Side-chain variants of a minibinder against a Nitrososphaerota polyketide cyclase

The site posed a mixed chemical problem: a binder had to cover exposed leucine, isoleucine, valine and phenylalanine side chains while accommodating the positively charged arginine and lysines beside them. The target was a Nitrososphaerota protein of the polyketide cyclase / dehydrase and lipid transport family, or possibly one domain of it.

Target sequence: MSSFTLIQKSKLNRDLIFKISTDVENFHKVMPDYFKSLKIISDSSNEKIVLEYLDFLGRQIEIKTKHVIIQPNLHKVLILTGPAKGTSFVETYDSNSSGTDISIEVNLQLNGILKFVPFLKILLLKKMDSVMSEFIICAELYAKSM

Starting minibinder, 80 residues: NYLTDEELPAARALLVRLLARAEKVEDPQLRNLFIFIFRLFIDSADSIAARPEEDSKRDREIFRFAVESFDRLFREEVGN

Co-folded model of the target and the binder:
């Protein structure tokens, strides 16, 4: 099992980008080309179970995720269903003079025949990094409308 | 041994043909998996094509190997 760290940067202050990045019900407003619909099906003090409808590579994908949100700077996501079940993301948000550094530790789990496809993890991580970068750009634009 | 800008369109065309074959696979779970894989590889080819060749040689080496390996694997799963 291996983990990979993705680094993203935002010009927004930490509390704002963290708020936008953890407000799952509004993700479809932030990045509508990717997040088609998110529905919270279980909600507790710092945990949410979310049914997500995503547009990934031209296909609508349905997955269930668990989100653990620990103020002021920690967001954990676990994929509960689908071919990547067991994949986790640990997002850490750190302030700096230019805005916020976002460190995302990805523990990618591919199931079934997917784990035998050569270089699939590398390509998927590159795509995830691209989607996360685009989300940050969209979040910065979305912040202007708040 | 990396894919050049001249070779990349042919690699992409191969992936498009494999995607078309994957769409005809009868088992829905297997069909959806191969469609996902080939769409990811096509997206990767497009991302590589948008970068200068000099800045993406390692990615192009990895991509060539992955495409060639997956072409063999897909033929084994679909051809049976």
């Amino acid at each position: 099992m291996s983990s990979f760290t993705l680094i993203q940067k935002s010009k927004l202050n930490r509390d704002l980008i963290f708020k936008i990045s953890t407000d799952v019900e509004n993700f479809h407003k932030v990045m509508p080309d990717y997040f088609k619909s998110l529905k919270i099906i279980s909600d507790s003090s710092n945990e949410k179970i979310v049914l997500e409808y995503l547009d990934f590579l031209g296909r609508q994908i349905e997955i269930k995720t668990k989100h653990v949100i620990i103020q002021p700077n920690l967001h954990k996501v676990l994929i509960l269903t689908g071919p990547a079940k067991g994949t986790s993301f640990v997002e850490t948000y750190d302030s700096n003079s230019s805005g916020t550094d976002i460190s995302i530790e990805v523990n990618l789990q591919l199931n079934g025949i997917l784990k035998f496809v050569p270089f699939l993890k590398i390509l998927l991580l590159k795509k995830m990094d691209s989607v996360m970068s685009e989300f940050i750009i969209c979040a910065e634009l979305y912040a202007k409308s708040m | 041994n990396y894919l050049t800008d001249e070779e990349l369109p042919a690699a992409r065309a191969l992936l498009v043909r494999l995607l078309a074959r994957a769409e005809k696979v009868e088992d829905p779970q297997l069909r959806n998996l191969f469609i996902f894989i080939f769409r990811l590889f096509i997206d990767s080819a497009d991302s590589i094509a948008a970068r200068p060749e000099e800045d993406s040689k390692r990615d192009r080496e990895i991509f060539r190997f992955a495409v060639e390996s997956f072409d063999r694997l897909f033929r084994e799963e679909v051809g049976n």

Every structure and outcome below reflects a computational model's view of the interface, not a laboratory measurement.

At the start, binder helix 2 lay across target F56, L57, L114, V117, L123 and L124 and reached target R59 and K127. Binder helix 3 met target V117, F119 and K126. Each design was made from, and compared with, the best one so far, called the working design.

1. Mutation of F to Y at position 41, in binder helix 2, was predicted to weaken binding. The phenylalanine had rested against target L123, whereas the tyrosine variant could not be placed reliably on the target. The added hydroxyl may have been poorly suited to these nonpolar surroundings. The starting sequence remained the working design.

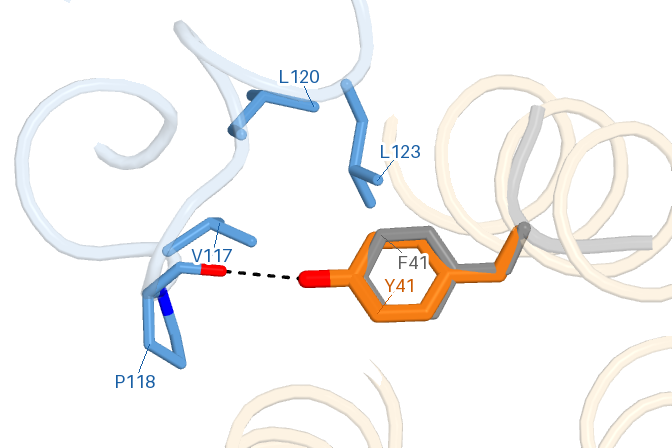
F to Y at position 41, with the old side chain in gray, the new one in orange, and target V117, P118, L120 and L123 in blue. These views use one predicted model apiece and draw its polar contacts as dashes; a bond that most other predictions lack is treated as absent in the text.

2. With N to D at position 32 in helix 2 and F to I at position 65 in helix 3, predicted binding was stronger. Binder D32 formed a salt bridge to target R59 where asparagine had made a hydrogen bond. Binder I65 kept the contact with target F119 and also reached P118, while binder I37 moved from target V117 to L120. Charge pairing or a better fit against the loop could have helped, but their effects were not separated. Both mutations entered the working design.

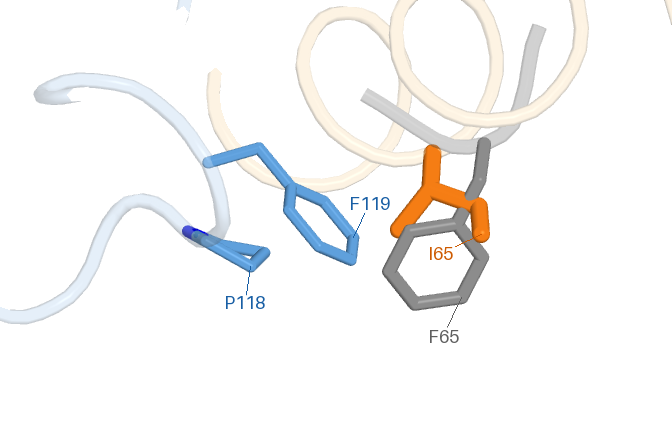
F to I at position 65, shown with target P118 and F119.

3. Changing L to V at position 33 in helix 2 left predicted binding about the same. Leucine had touched target P83, I113 and L114, and the shorter valine retained I113 and L114. The reach to P83 therefore appeared dispensable. The working design kept L33.

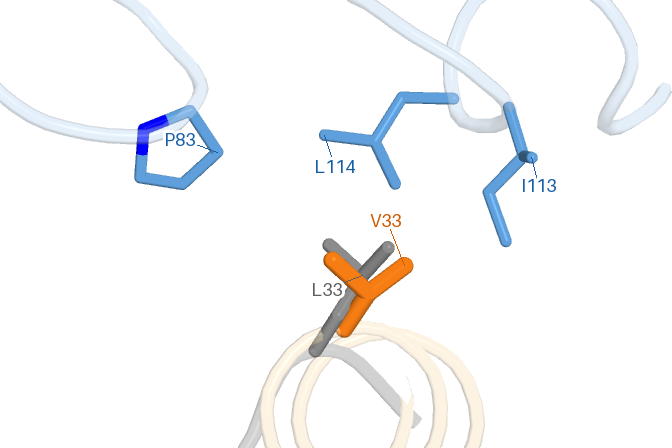
L to V at position 33, beside target P83, I113 and L114.

4. A design combining L to A at position 40 in helix 2 with F to V at position 70 in helix 3 was predicted to bind worse. Binder L40 had nestled among target L57, L123, L124 and K127, but alanine only grazed L57 and L120. Binder V70 likewise kept little of the phenylalanine's contact with target V117. Lost nonpolar packing was a plausible cause, although neither mutation was tested alone. Both were discarded.

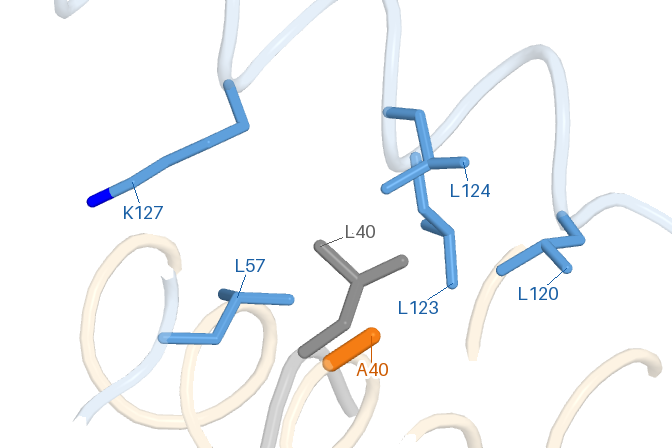
L to A at position 40, among target L57, L120, L123, L124 and K127.

5. The modelled interface was essentially unchanged by I to A at position 62 in helix 3. Both side chains lay against target F119, which suggested that a methyl group sufficed for this contact. The working design retained I62.

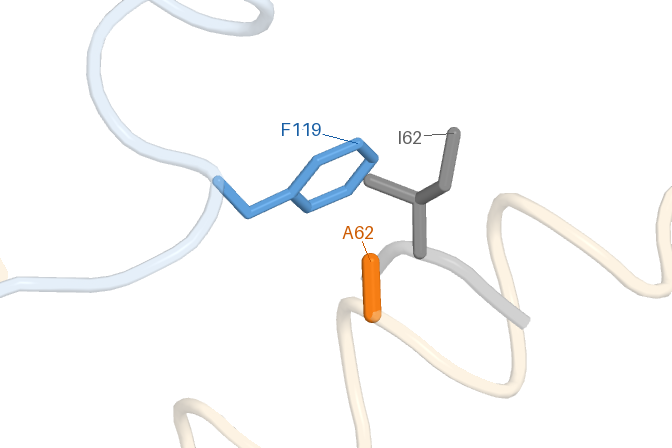
I to A at position 62, next to target F119.

6. Predicted binding was weaker after mutation of D to H at position 32. The salt bridge to target R59 became a hydrogen bond, and binder L40 and D43 lost their packing against target K127. The bulkier ring may have disturbed the seating of helix 2, but the contacts did not establish that the lost charge was responsible. D32 stayed.

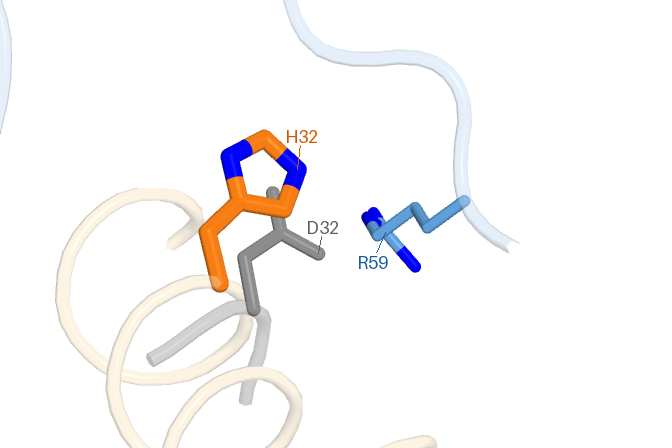
D to H at position 32, shown with target R59.

7. Mutation of I to Q at position 35 in helix 2 made little difference to predicted binding. Isoleucine had leaned on target R59, and glutamine hydrogen-bonded to it instead. Arginine offers both a hydrocarbon stem and a polar tip, which may explain why either partner served. Binder R39 lost its contacts with target L57, while binder F36 gained one with target L114. The mutation was not kept.

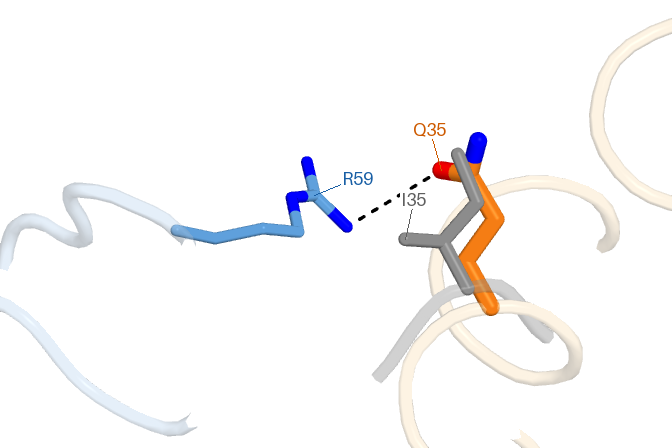
I to Q at position 35, beside target R59.

8. The modelled interface deteriorated with D to T at position 43 in helix 2. Aspartate had lain against target L57 and K127 and formed a salt bridge with the lysine. Neutral threonine scarcely reached either residue. As no other contacts changed, loss of the charge pair and its accompanying packing was the likely cause. D43 was retained.

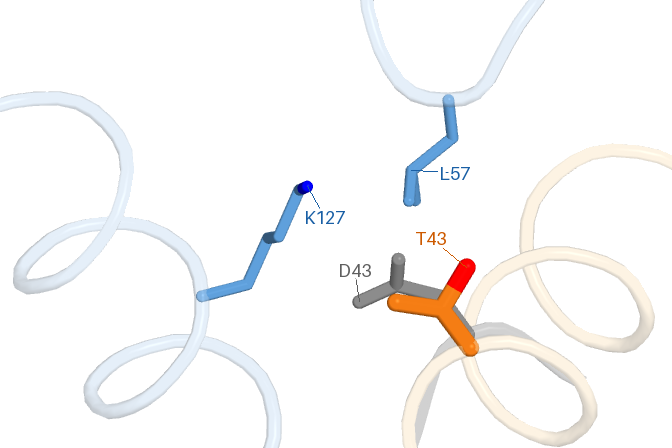
D to T at position 43, with target L57 and K127.

9. Together, L to V at position 40 and D to K at position 59 were predicted to weaken binding greatly. Binder L40 had occupied the target's leucine cluster, and binder D59, in helix 3, had paired with target K126. The variant gave no dependable bound arrangement. A shorter side chain could have underfilled the cluster, and lysine could have repelled K126, but the share of each was unknown. Neither mutation was carried forward.

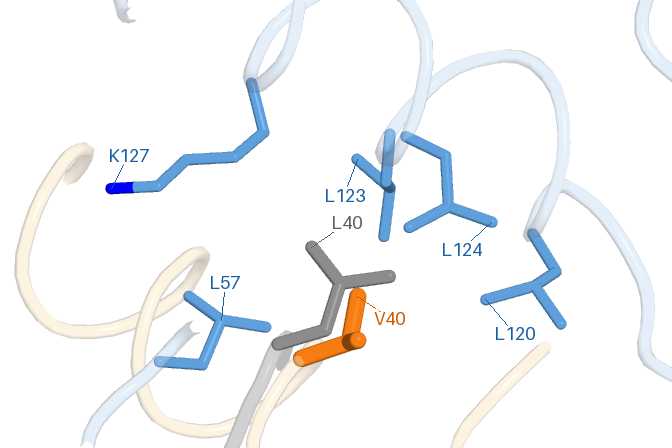
L to V at position 40, among target L57, L120, L123, L124 and K127.

10. The design with I to W at position 35 was predicted to bind about as well as the working design. Tryptophan rested on target R59, as isoleucine had. Binder E23 gained a salt bridge to that arginine, while binder R39 lost its hydrogen bond to the backbone of target L57. Position 35 thus seemed tolerant of aliphatic, polar and aromatic side chains, and I35 remained.

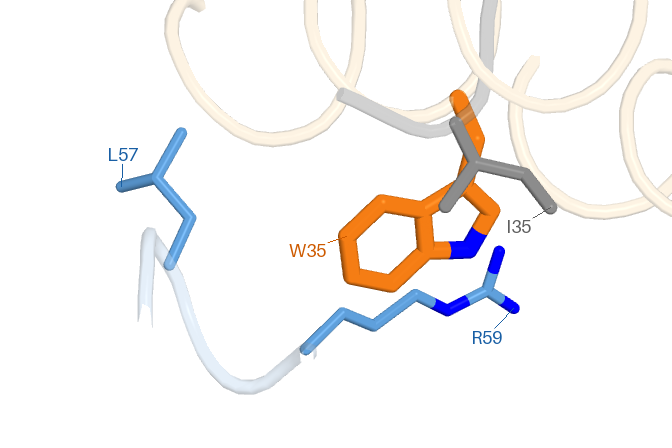
I to W at position 35, near target L57 and R59.

11. Predicted binding was much weaker with L to Q at position 40. Leucine had contacted target L57, L123, L124 and K127, whereas no trustworthy placement emerged for the glutamine variant. The two side chains are similar in size, so the likely penalty was burying a polar amide among leucines that could not satisfy its hydrogen bonds. The working design kept L40.

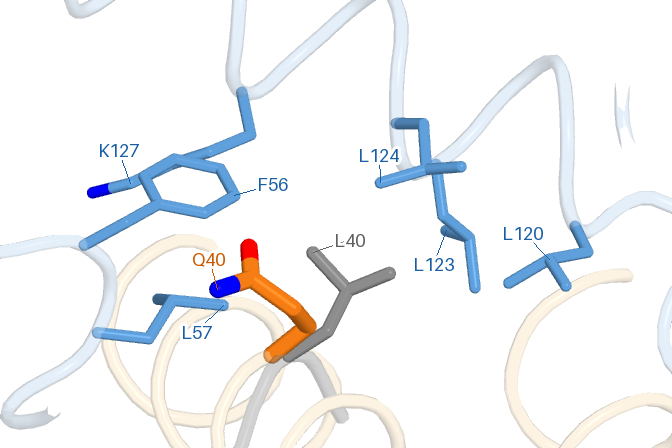
L to Q at position 40, with the variant overlaid on the earlier design's pose beside target F56, L57, L120, L123, L124 and K127.

12. Changing D to P at position 32 had no appreciable effect on predicted binding. The salt bridge to target R59 disappeared, and proline made no persistent contact with the target. New packing of binder L30 on target I113 and binder F36 on target L114 may have compensated, and proline is often tolerated near the start of a helix. The salt bridge appeared not to be essential, although D32 stayed in the working design.

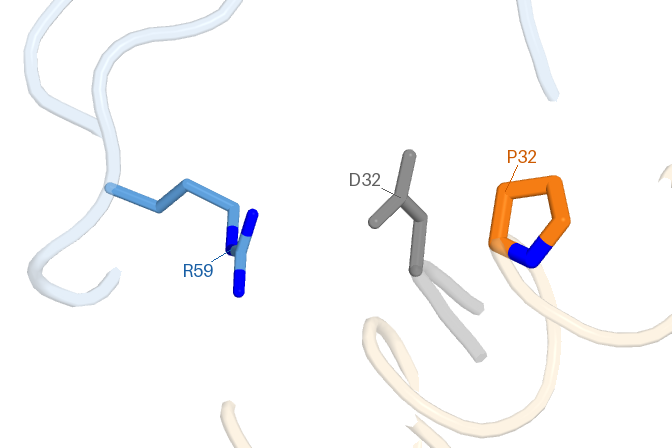
D to P at position 32, next to target R59.

13. Mutation of F to M at position 41 was predicted to strengthen binding greatly. Methionine touched target L123, as phenylalanine had, but the binder shifted on the target. Binder I37 gained target V117, and binder A66 and S69 gained target F119. In exchange, binder L33, F34 and I35 lost contact with target L114, I113 and R59, respectively. A flexible nonpolar chain may have let the helices settle in a way that the rigid rings of phenylalanine and tyrosine did not. This became the working design.

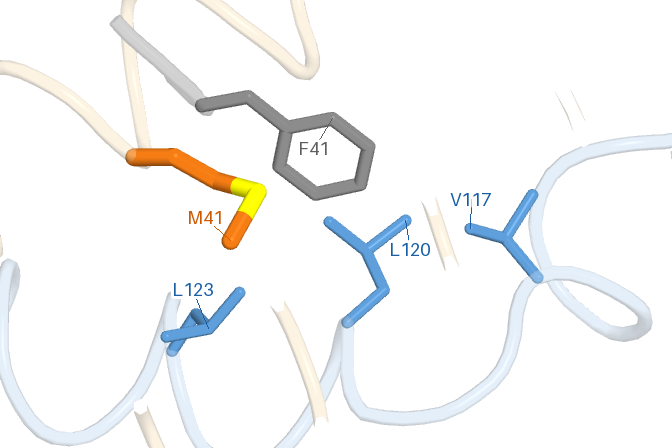
F to M at position 41, with target V117, L120 and L123.

14. With F to A at position 70, the modelled interface improved. Phenylalanine had covered target V117 and P118, and alanine kept only V117. Binder L33 gained target I113 and L114, and binder F34 regained I113, while the recently added contacts of binder I37, A66 and S69 were lost. Removing bulk from helix 3 plausibly let helix 2 approach the target around I113. A70 was carried forward.

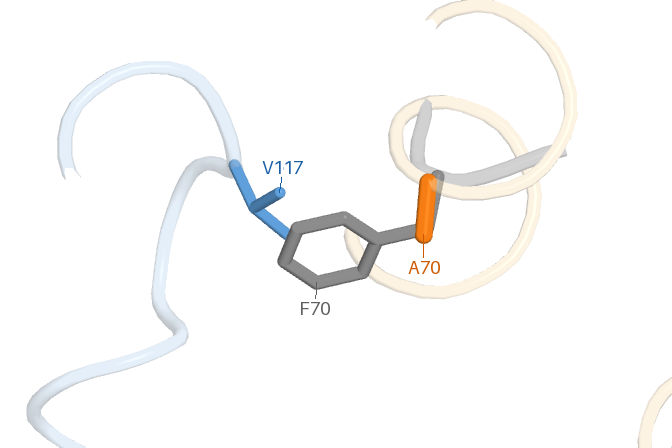
F to A at position 70, with the old binder overlaid on the new pose beside target V117.

15. The design carrying A to S at position 66 in helix 3 was predicted to bind worse. Alanine had only brushed target V117, P118 and L123, whereas serine hydrogen-bonded to the backbone of P118. That bond may not have repaid the cost of removing water from a hydroxyl in a largely nonpolar space. A66 was kept.

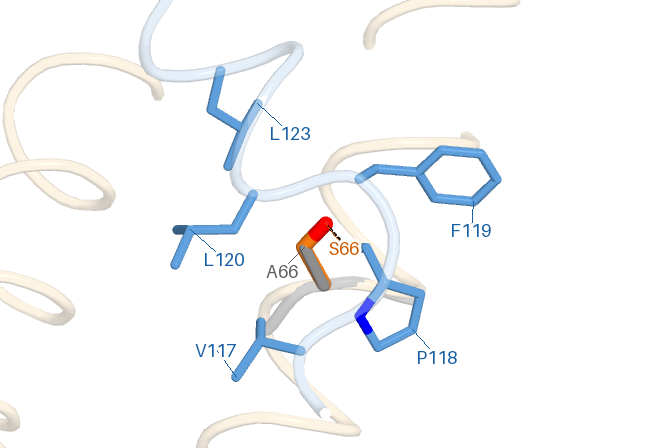
A to S at position 66, among target V117, P118, F119, L120 and L123.

16. Predicted binding was stronger after mutation of L to D at position 33. Aspartate preserved the leucine's contacts with target I113 and L114 and added a hydrogen bond to the I113 backbone. Backbone amides at the start of a helix often lack partners, so the carboxylate may have capped this target helix. Binder F36 exchanged target L57 for P83, binder I37 regained target V117, and binder D32 lost its salt bridge to target R59. D33 joined the working design.

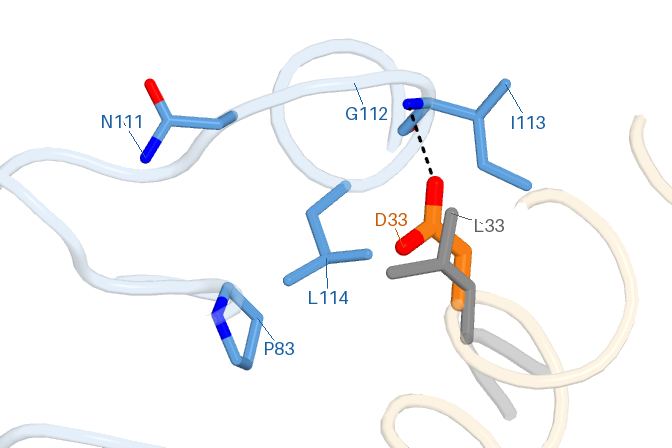
L to D at position 33, with target P83, N111, G112, I113 and L114.

17. Mutation of A to M at position 70 was predicted to weaken binding. Both residues touched target V117, but with methionine, binder M41 lost target L123 and binder L73 lost target I113. The larger side chain may have held its neighbors away from the target, consistent with the earlier advantage of alanine over phenylalanine. The mutation was dropped.

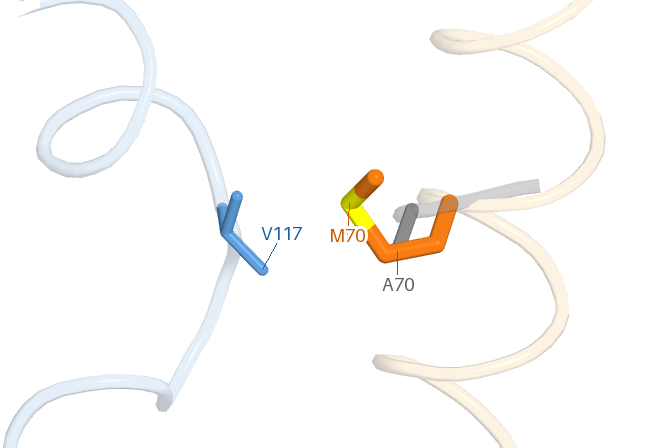
A to M at position 70, beside target V117.

Design 16 was the best overall. It was predicted to bind far better than the starting sequence, and its interface was modelled with confidence. It carried N to D at position 32, L to D at position 33, F to M at position 41, F to I at position 65 and F to A at position 70.

Final sequence: NYLTDEELPAARALLVRLLARAEKVEDPQLRDDFIFIFRLMIDSADSIAARPEEDSKRDREIFRIAVESADRLFREEVGN

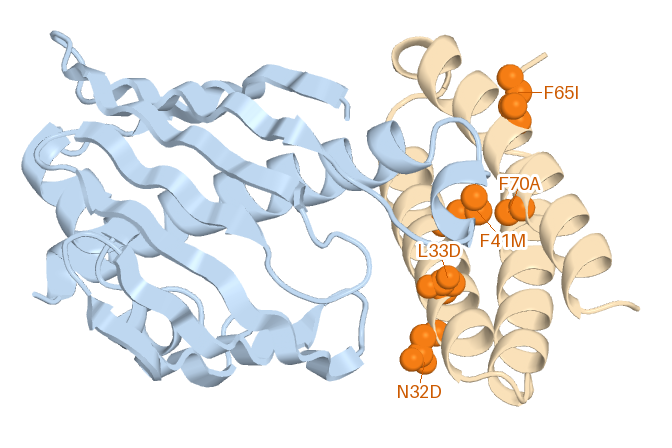
The whole final complex, with the target in pale blue, the binder in pale orange and the side chains that differ from the start as orange spheres.

Against this target, the predictions favored a nonpolar face on binder helix 2, with leucine at position 40 among target L57, L120, L123 and L124 and flexible methionine at position 41 against L123. Binder F36 and I37 extended that face but were not varied. On helix 3, alanine was preferred to larger residues at position 70 and to serine at position 66. The favored polar groups had specific partners: aspartate at position 33 for the backbone of target I113, and aspartate at position 43 for target K127. Binder D59 paired with target K126, although its contribution was never isolated. Binder positions 35 and 62 tolerated the replacements tried, and position 32 accepted proline as readily as aspartate but fared worse with histidine. The predictions argued chiefly against polar groups at binder positions 40, 41 and 66, an aromatic ring at 41, bulk at 70 and loss of the acid at 43. Shortening L40 also looked unfavorable, though it was tested only alongside other mutations.